Our target is the UPF0145 protein MJ1413 from Methanocaldococcus jannaschii.

Here is its sequence: MGGMITTTTPYIEGKKIIKYLGFVHGVASVYVTVKYYEDVKDAYERALRESEDTALIRMVDNAKKLGANAIIGINSNYAMVGEKGDMIMVGIYGTAVVVEEDG

And here is the nanobody we start from: QVQLVESGGGMVQPGGSLRLSCAASGFTFDDYSMSWVRRAPGKGPEWVSWISSSGAETVYADSVKGRFTISRDNAKNTLYLQMNSLKPEDTALYYCARLKRMSGWEFDYWGQGTQVTVSS

Predicted complex (target, then binder):
Amino acid sequence: MGGMITTTTPYIEGKKIIKYLGFVHGVASVYVTVKYYEDVKDAYERALRESEDTALIRMVDNAKKLGANAIIGINSNYAMVGEKGDMIMVGIYGTAVVVEEDG
Amino acid sequence: QVQLVESGGGMVQPGGSLRLSCAASGFTFDDYSMSWVRRAPGKGPEWVSWISSSGAETVYADSVKGRFTISRDNAKNTLYLQMNSLKPEDTALYYCARLKRMSGWEFDYWGQGTQVTVSS
């Protein structure tokens, strides 16, 4: 059983697209929390990573609900938000497809 | 060296509960999101649940929603899965898995698994 294939490219080498299921996305926002004795830059990078991971998992979950086994053309957008600029928001999107072995 | 050690499996009757634990070592645990993955007899791996690196966000497979709760204690480097209302179809070897950084969906390490068996 294969998992969800994800790529920024419009196709997957060795696979052919047999169905286009449409636009999918995931959105997440994460507060930046500085740990005791932590460098502030490390805190921002950790929050960014968490926001990215969360947005990605949400996009994949949405694609699975459409019956996809792959997402192509993935791209992302980032914003600093919140009243104090202390939240990182990430939106990740792509095209949900069904692929099969090419040959 | 990255290590993930699952425990807490066992035999239970349908409707029963179990709590799985996964002890993590050899890496900065709270930098990584984590998942539980299971493999039932004669089947390929099935993703069960996911939790963000801070523990603030969770996602569940539809088959376990409302019955299973993923959690983590970053101070103890431990991942948990509370499994309630167990069904025979939950019988599987359960793995704790670390998601590869920068990929979002690849698992780069997992443990040897802990067996959960639900039968009358």

The structures and binding effects we discuss may be plausible, but all are computed and none is measured.

We begin with Met102Gln, which is predicted to weaken binding to the target. Position 102 sits in the binder's CDR3 loop, where neither methionine nor the more polar glutamine holds a lasting contact. Elsewhere, binder Ser52 stops resting against target Glu50, and binder Tyr95 meets target Met1. These shifts don't clearly explain the decline. The starting sequence remains the running best.

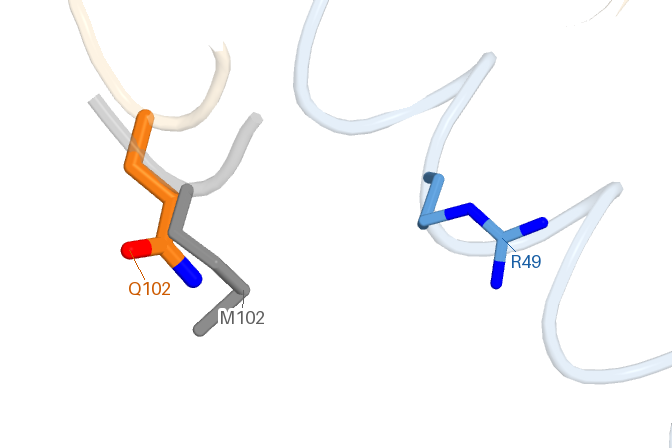
Met102Gln is shown with target Arg49, with the old side chain in gray, the new one in orange and the target's residues in blue. Each close-up shows one of several predicted models, with close polar atoms joined by dashes; the description keeps to bonds found in a majority of the models.

With Trp105Tyr, computed affinity falls far below that of the running best. This CDR3 tryptophan lies against Ile57 and Val60, a hydrophobic patch on a target helix. With tyrosine, the binder has no reliable placement, so we can't read its new contacts. A smaller ring bearing a hydroxyl may suit the patch poorly, but that is an inference. Tryptophan stays.

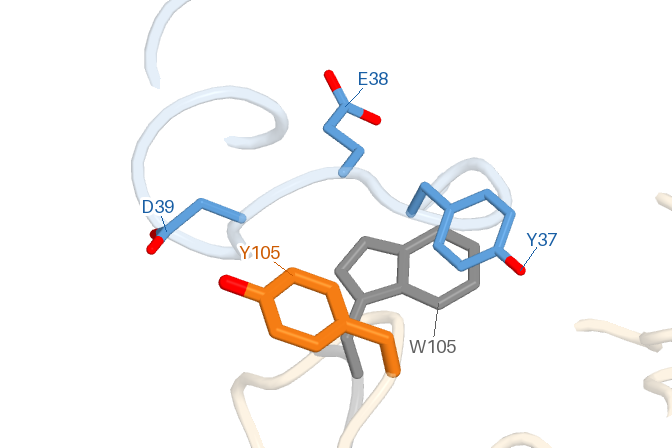
Trp105Tyr is shown with target Tyr37, Glu38 and Asp39, the old binder overlaid on the new pose.

With Met102Phe in place, we can expect the binder to hold the target about as well as before. Like methionine, phenylalanine finds no stable partner. Nearby, binder Arg101 gains a salt bridge to target Asp53, and binder Trp105 touches target Gly2 and hydrogen-bonds to its backbone. Those additions bring no net benefit, and the mutation is not kept.

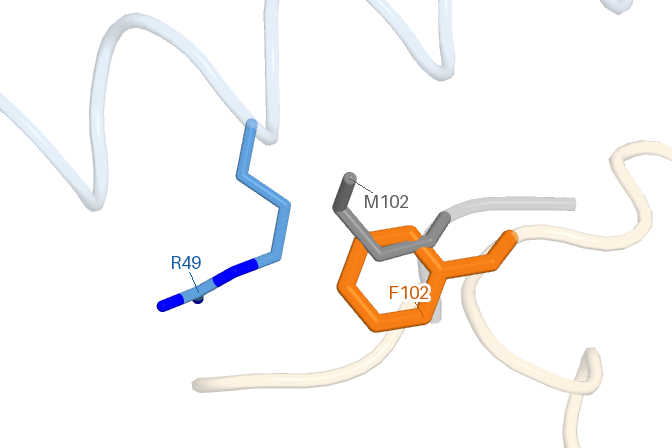
Met102Phe is shown with target Arg49.

Met102Trp strengthens predicted binding. Where methionine has no steady partner, tryptophan lies against target Arg49 and Glu52. Charged residues have carbon stems that a broad ring can cover, and the indole probably reaches a surface that methionine, glutamine and phenylalanine miss in this setting. This design becomes the running best.

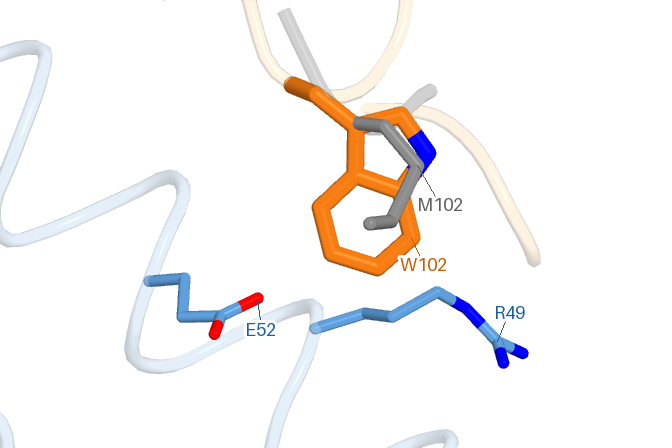
Met102Trp is shown with target Arg49 and Glu52.

The Arg101Gln design's modelled affinity declines relative to the running best. Binder Arg101, in CDR3, sits close to target Arg49, so you might expect repulsion, but the two also pack together. Glutamine removes the like charge and the packing at once. Binder Asp31 also loses a salt bridge to target Arg49, and binder Trp102 leaves target Glu52, although binder Trp105 picks up target Leu56. The losses seem to outweigh any electrostatic relief, so we keep arginine.

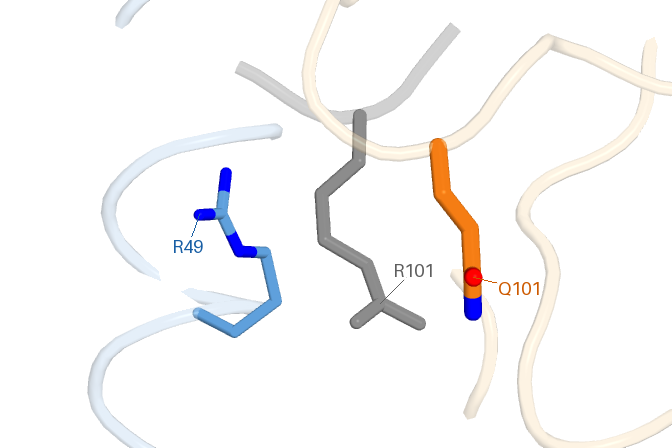
Arg101Gln is shown with target Arg49.

With Trp50Lys, the binder is expected to bind far worse. Trp50, in CDR2, covers Asp53, Thr54 and Ile57 on the target helix, and the lysine design yields no trustworthy pose. Lysine could in principle pair with the aspartate, but a flexible, charged chain is probably a poor substitute for a flat ring here. The running best stands.

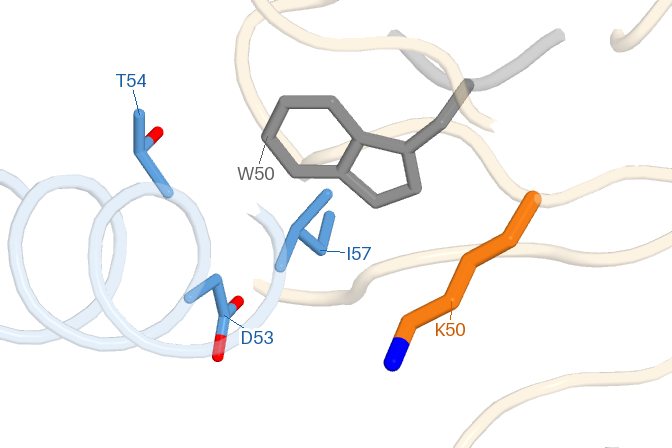
Trp50Lys is shown with target Asp53, Thr54 and Ile57.

Trp50Phe is predicted to strengthen binding. Phenylalanine covers the same target residues as tryptophan. Around it, binder Ser33 now touches and hydrogen-bonds to target Asp53, and the binder's framework Trp47 meets target Ile57, while binder Asp31 gives up its salt bridge to target Arg49. The smaller ring may let its neighbours settle closer to the helix. We carry Phe50 forward with Trp102.

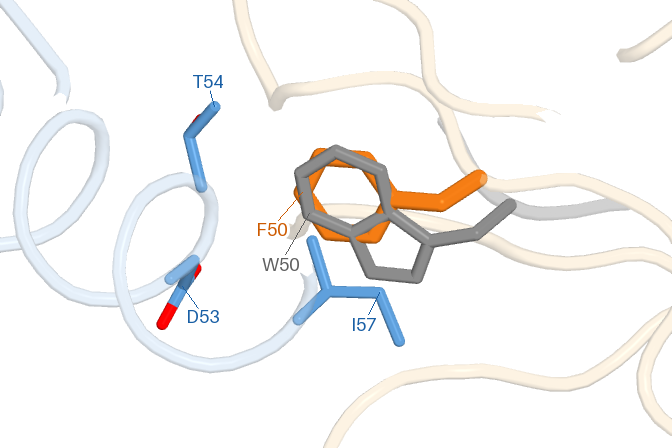
Trp50Phe is shown with target Asp53, Thr54 and Ile57.

For Trp102Met, computed affinity is on par with the running best. Tryptophan's packing against target Arg49 and Glu52 gives way to a faint touch on Glu52, and binder Ser53 loses its hydrogen bond to target Glu50. In exchange, binder Trp105 reaches target Met4, and binder Asp62 is no longer near the like charge of target Asp61. Tryptophan's advantage thus appears to depend on context, fading once Phe50 is present. We retain Trp102.

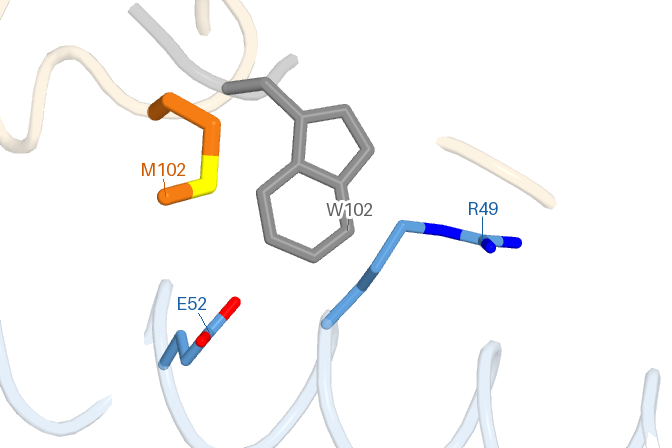
Trp102Met is shown with target Arg49 and Glu52.

With Trp102Tyr in place, expected binding is about the same. Tyrosine only grazes target Arg49 and Glu52. The binder's Ser53 hydrogen bond and Asp62 charge clash again disappear, as does binder Leu99's contact with target Asp53. Meanwhile, binder Glu46 meets target Met1, binder Val59 meets target Arg58, and binder Trp105 hydrogen-bonds to the backbone of target Met4. Gains and losses plausibly cancel, and the running best is unchanged.

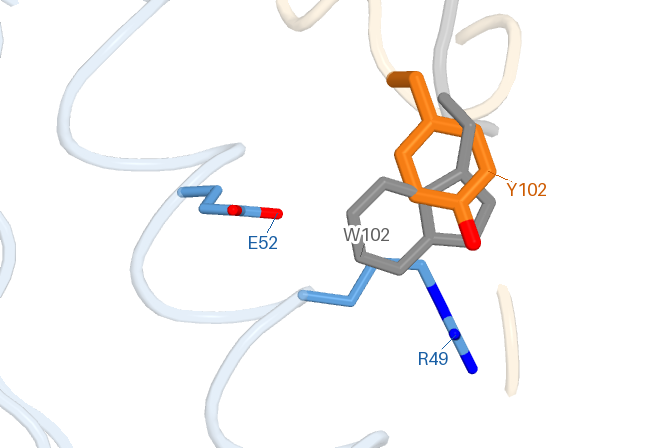
Trp102Tyr is shown with target Arg49 and Glu52.

Trp105Val leaves predicted binding essentially unchanged. Valine loses target Ile57 but keeps Val60, and it settles against target Met1, making a hydrogen bond between their backbones. Binder Val59 also leaves target Ile57, and the same Ser53 bond and Asp62 clash drop out. Since a residue this small is tolerated, size alone is unlikely to explain the tyrosine result at 105. Polarity may matter, though the surrounding sequence now differs too. Trp105 stays.

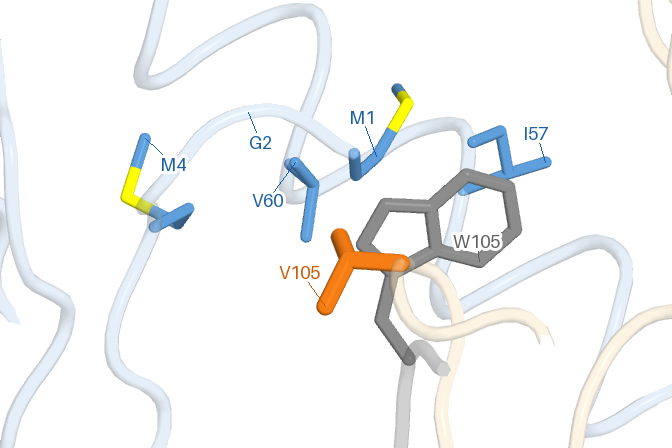
Trp105Val is shown with target Met1, Gly2, Met4, Ile57 and Val60.

The Ala56Tyr+Glu57Asp design's modelled affinity improves over the running best. Both mutations lie in CDR2. Alanine at 56 just brushes target Glu50, and tyrosine brushes both Glu50 and Ser29. Aspartate at 57, like glutamate, rests on target Thr54 and forms a salt bridge with target Arg58. A shorter acid might hold that bridge with less loss of flexibility, but the contacts change little, and we can't credit either mutation alone. Both are carried forward.

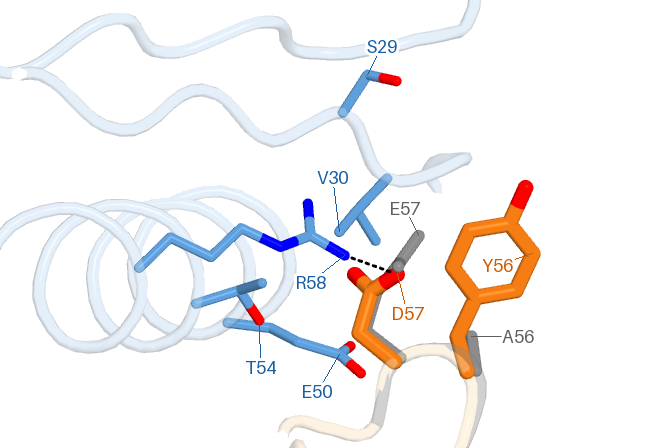
Ala56Tyr+Glu57Asp is shown with target Ser29, Val30, Glu50, Thr54 and Arg58.

With Leu99Asn, the binder is expected to bind about equally well. Leucine, in CDR3, leans on target Asp53, whereas asparagine makes no persistent contact. Binder Asp31 loses a salt bridge to target Lys35, and binder Ser53 its bond to target Glu50. Perhaps in compensation, binder Val37 and Phe107 meet target Met1, and binder Trp102 regains target Glu52. We stay with leucine.

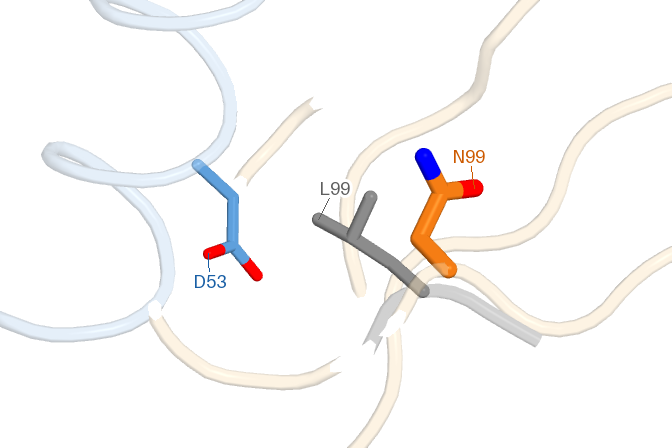
Leu99Asn is shown with target Asp53.

Val59Asp+Trp105Gln greatly weakens predicted binding. In the running best, CDR2's Val59 sits against target Ile57, and binder Trp105 now lies on target Met1 and Met4. With both replaced, the binder can't be placed with confidence. Putting charged or polar groups against these greasy side chains is a likely cause, but we can't divide the blame between the mutations. Neither is kept.

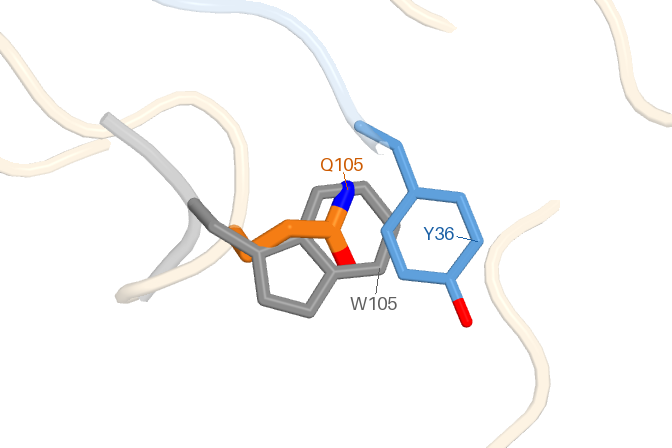
Trp105Gln is shown with target Tyr36, the old binder overlaid on the new pose.

For Tyr56Asn+Trp105Leu, computed affinity roughly matches the running best. Asparagine loses tyrosine's light touch on target Ser29 and Glu50. Leucine leaves target Met4 but nestles among Met1, Thr6, Leu56 and Val60, with a main-chain hydrogen bond to Met1. Binder Val59 gains target Asp61, and binder Trp102 gains target Glu52. Against that, binder Asp57 nears the like charge of target Glu50, binder Asp62 loses a salt bridge to target Lys65, and binder Leu99 leaves target Asp53. The trade appears even, and neither mutation is carried forward.

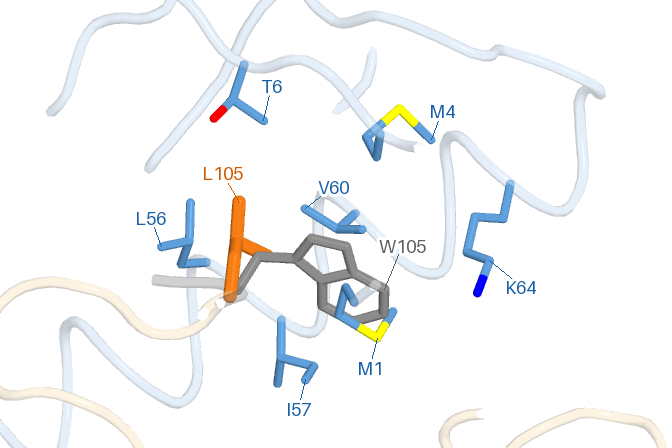
Trp105Leu is shown with target Met1, Met4, Thr6, Leu56, Ile57, Val60 and Lys64.

The best design overall is therefore Trp50Phe+Ala56Tyr+Glu57Asp+Met102Trp. It is predicted to bind far better than the start, and its interface is modelled with confidence.

Here is its sequence: QVQLVESGGGMVQPGGSLRLSCAASGFTFDDYSMSWVRRAPGKGPEWVSFISSSGYDTVYADSVKGRFTISRDNAKNTLYLQMNSLKPEDTALYYCARLKRWSGWEFDYWGQGTQVTVSS

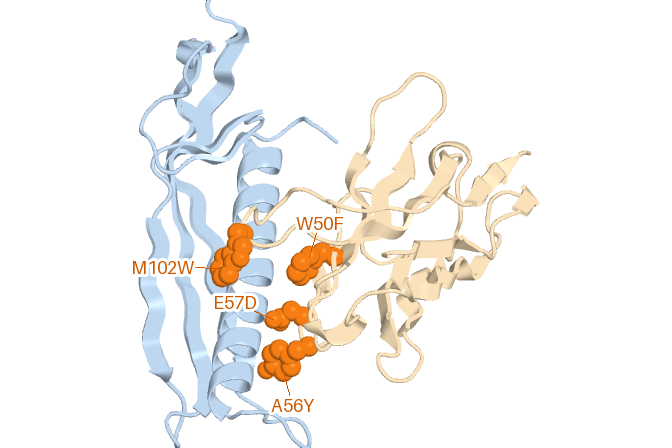
The whole final complex is shown with the target in pale blue, the binder in pale orange and the side chains that differ from the start as orange spheres.

So what does this target want from a binder? The predictions favor covering its helix at Asp53, Thr54 and Ile57 with an aromatic ring at binder position 50, preferably phenylalanine, supported by the binder's Trp47 and Val59. Polar contacts surround that core, though most go untested by mutation. Binder Ser52, Ser53 and Ser54 hydrogen-bond to target Glu50, binder Ser33 bonds to target Asp53, and binder Asp30 and Asp31 pair with target Lys35. An acid at binder position 57 bridges to target Arg58, and the favored combination is Asp57 with Tyr56.

In the binder's CDR3, the predictions favor Arg101 over glutamine, despite its closeness to target Arg49. Tryptophan at 102 helps in the starting context, although methionine and tyrosine do about as well alongside Phe50. Position 105 suits a hydrophobic side chain, whether tryptophan, valine or, together with Asn56, leucine. What the predictions warn against is lysine at 50, glutamine at 102, tyrosine at 105, and aspartate at 59 combined with glutamine at 105, all of which put a more polar side chain in place of a hydrophobic one.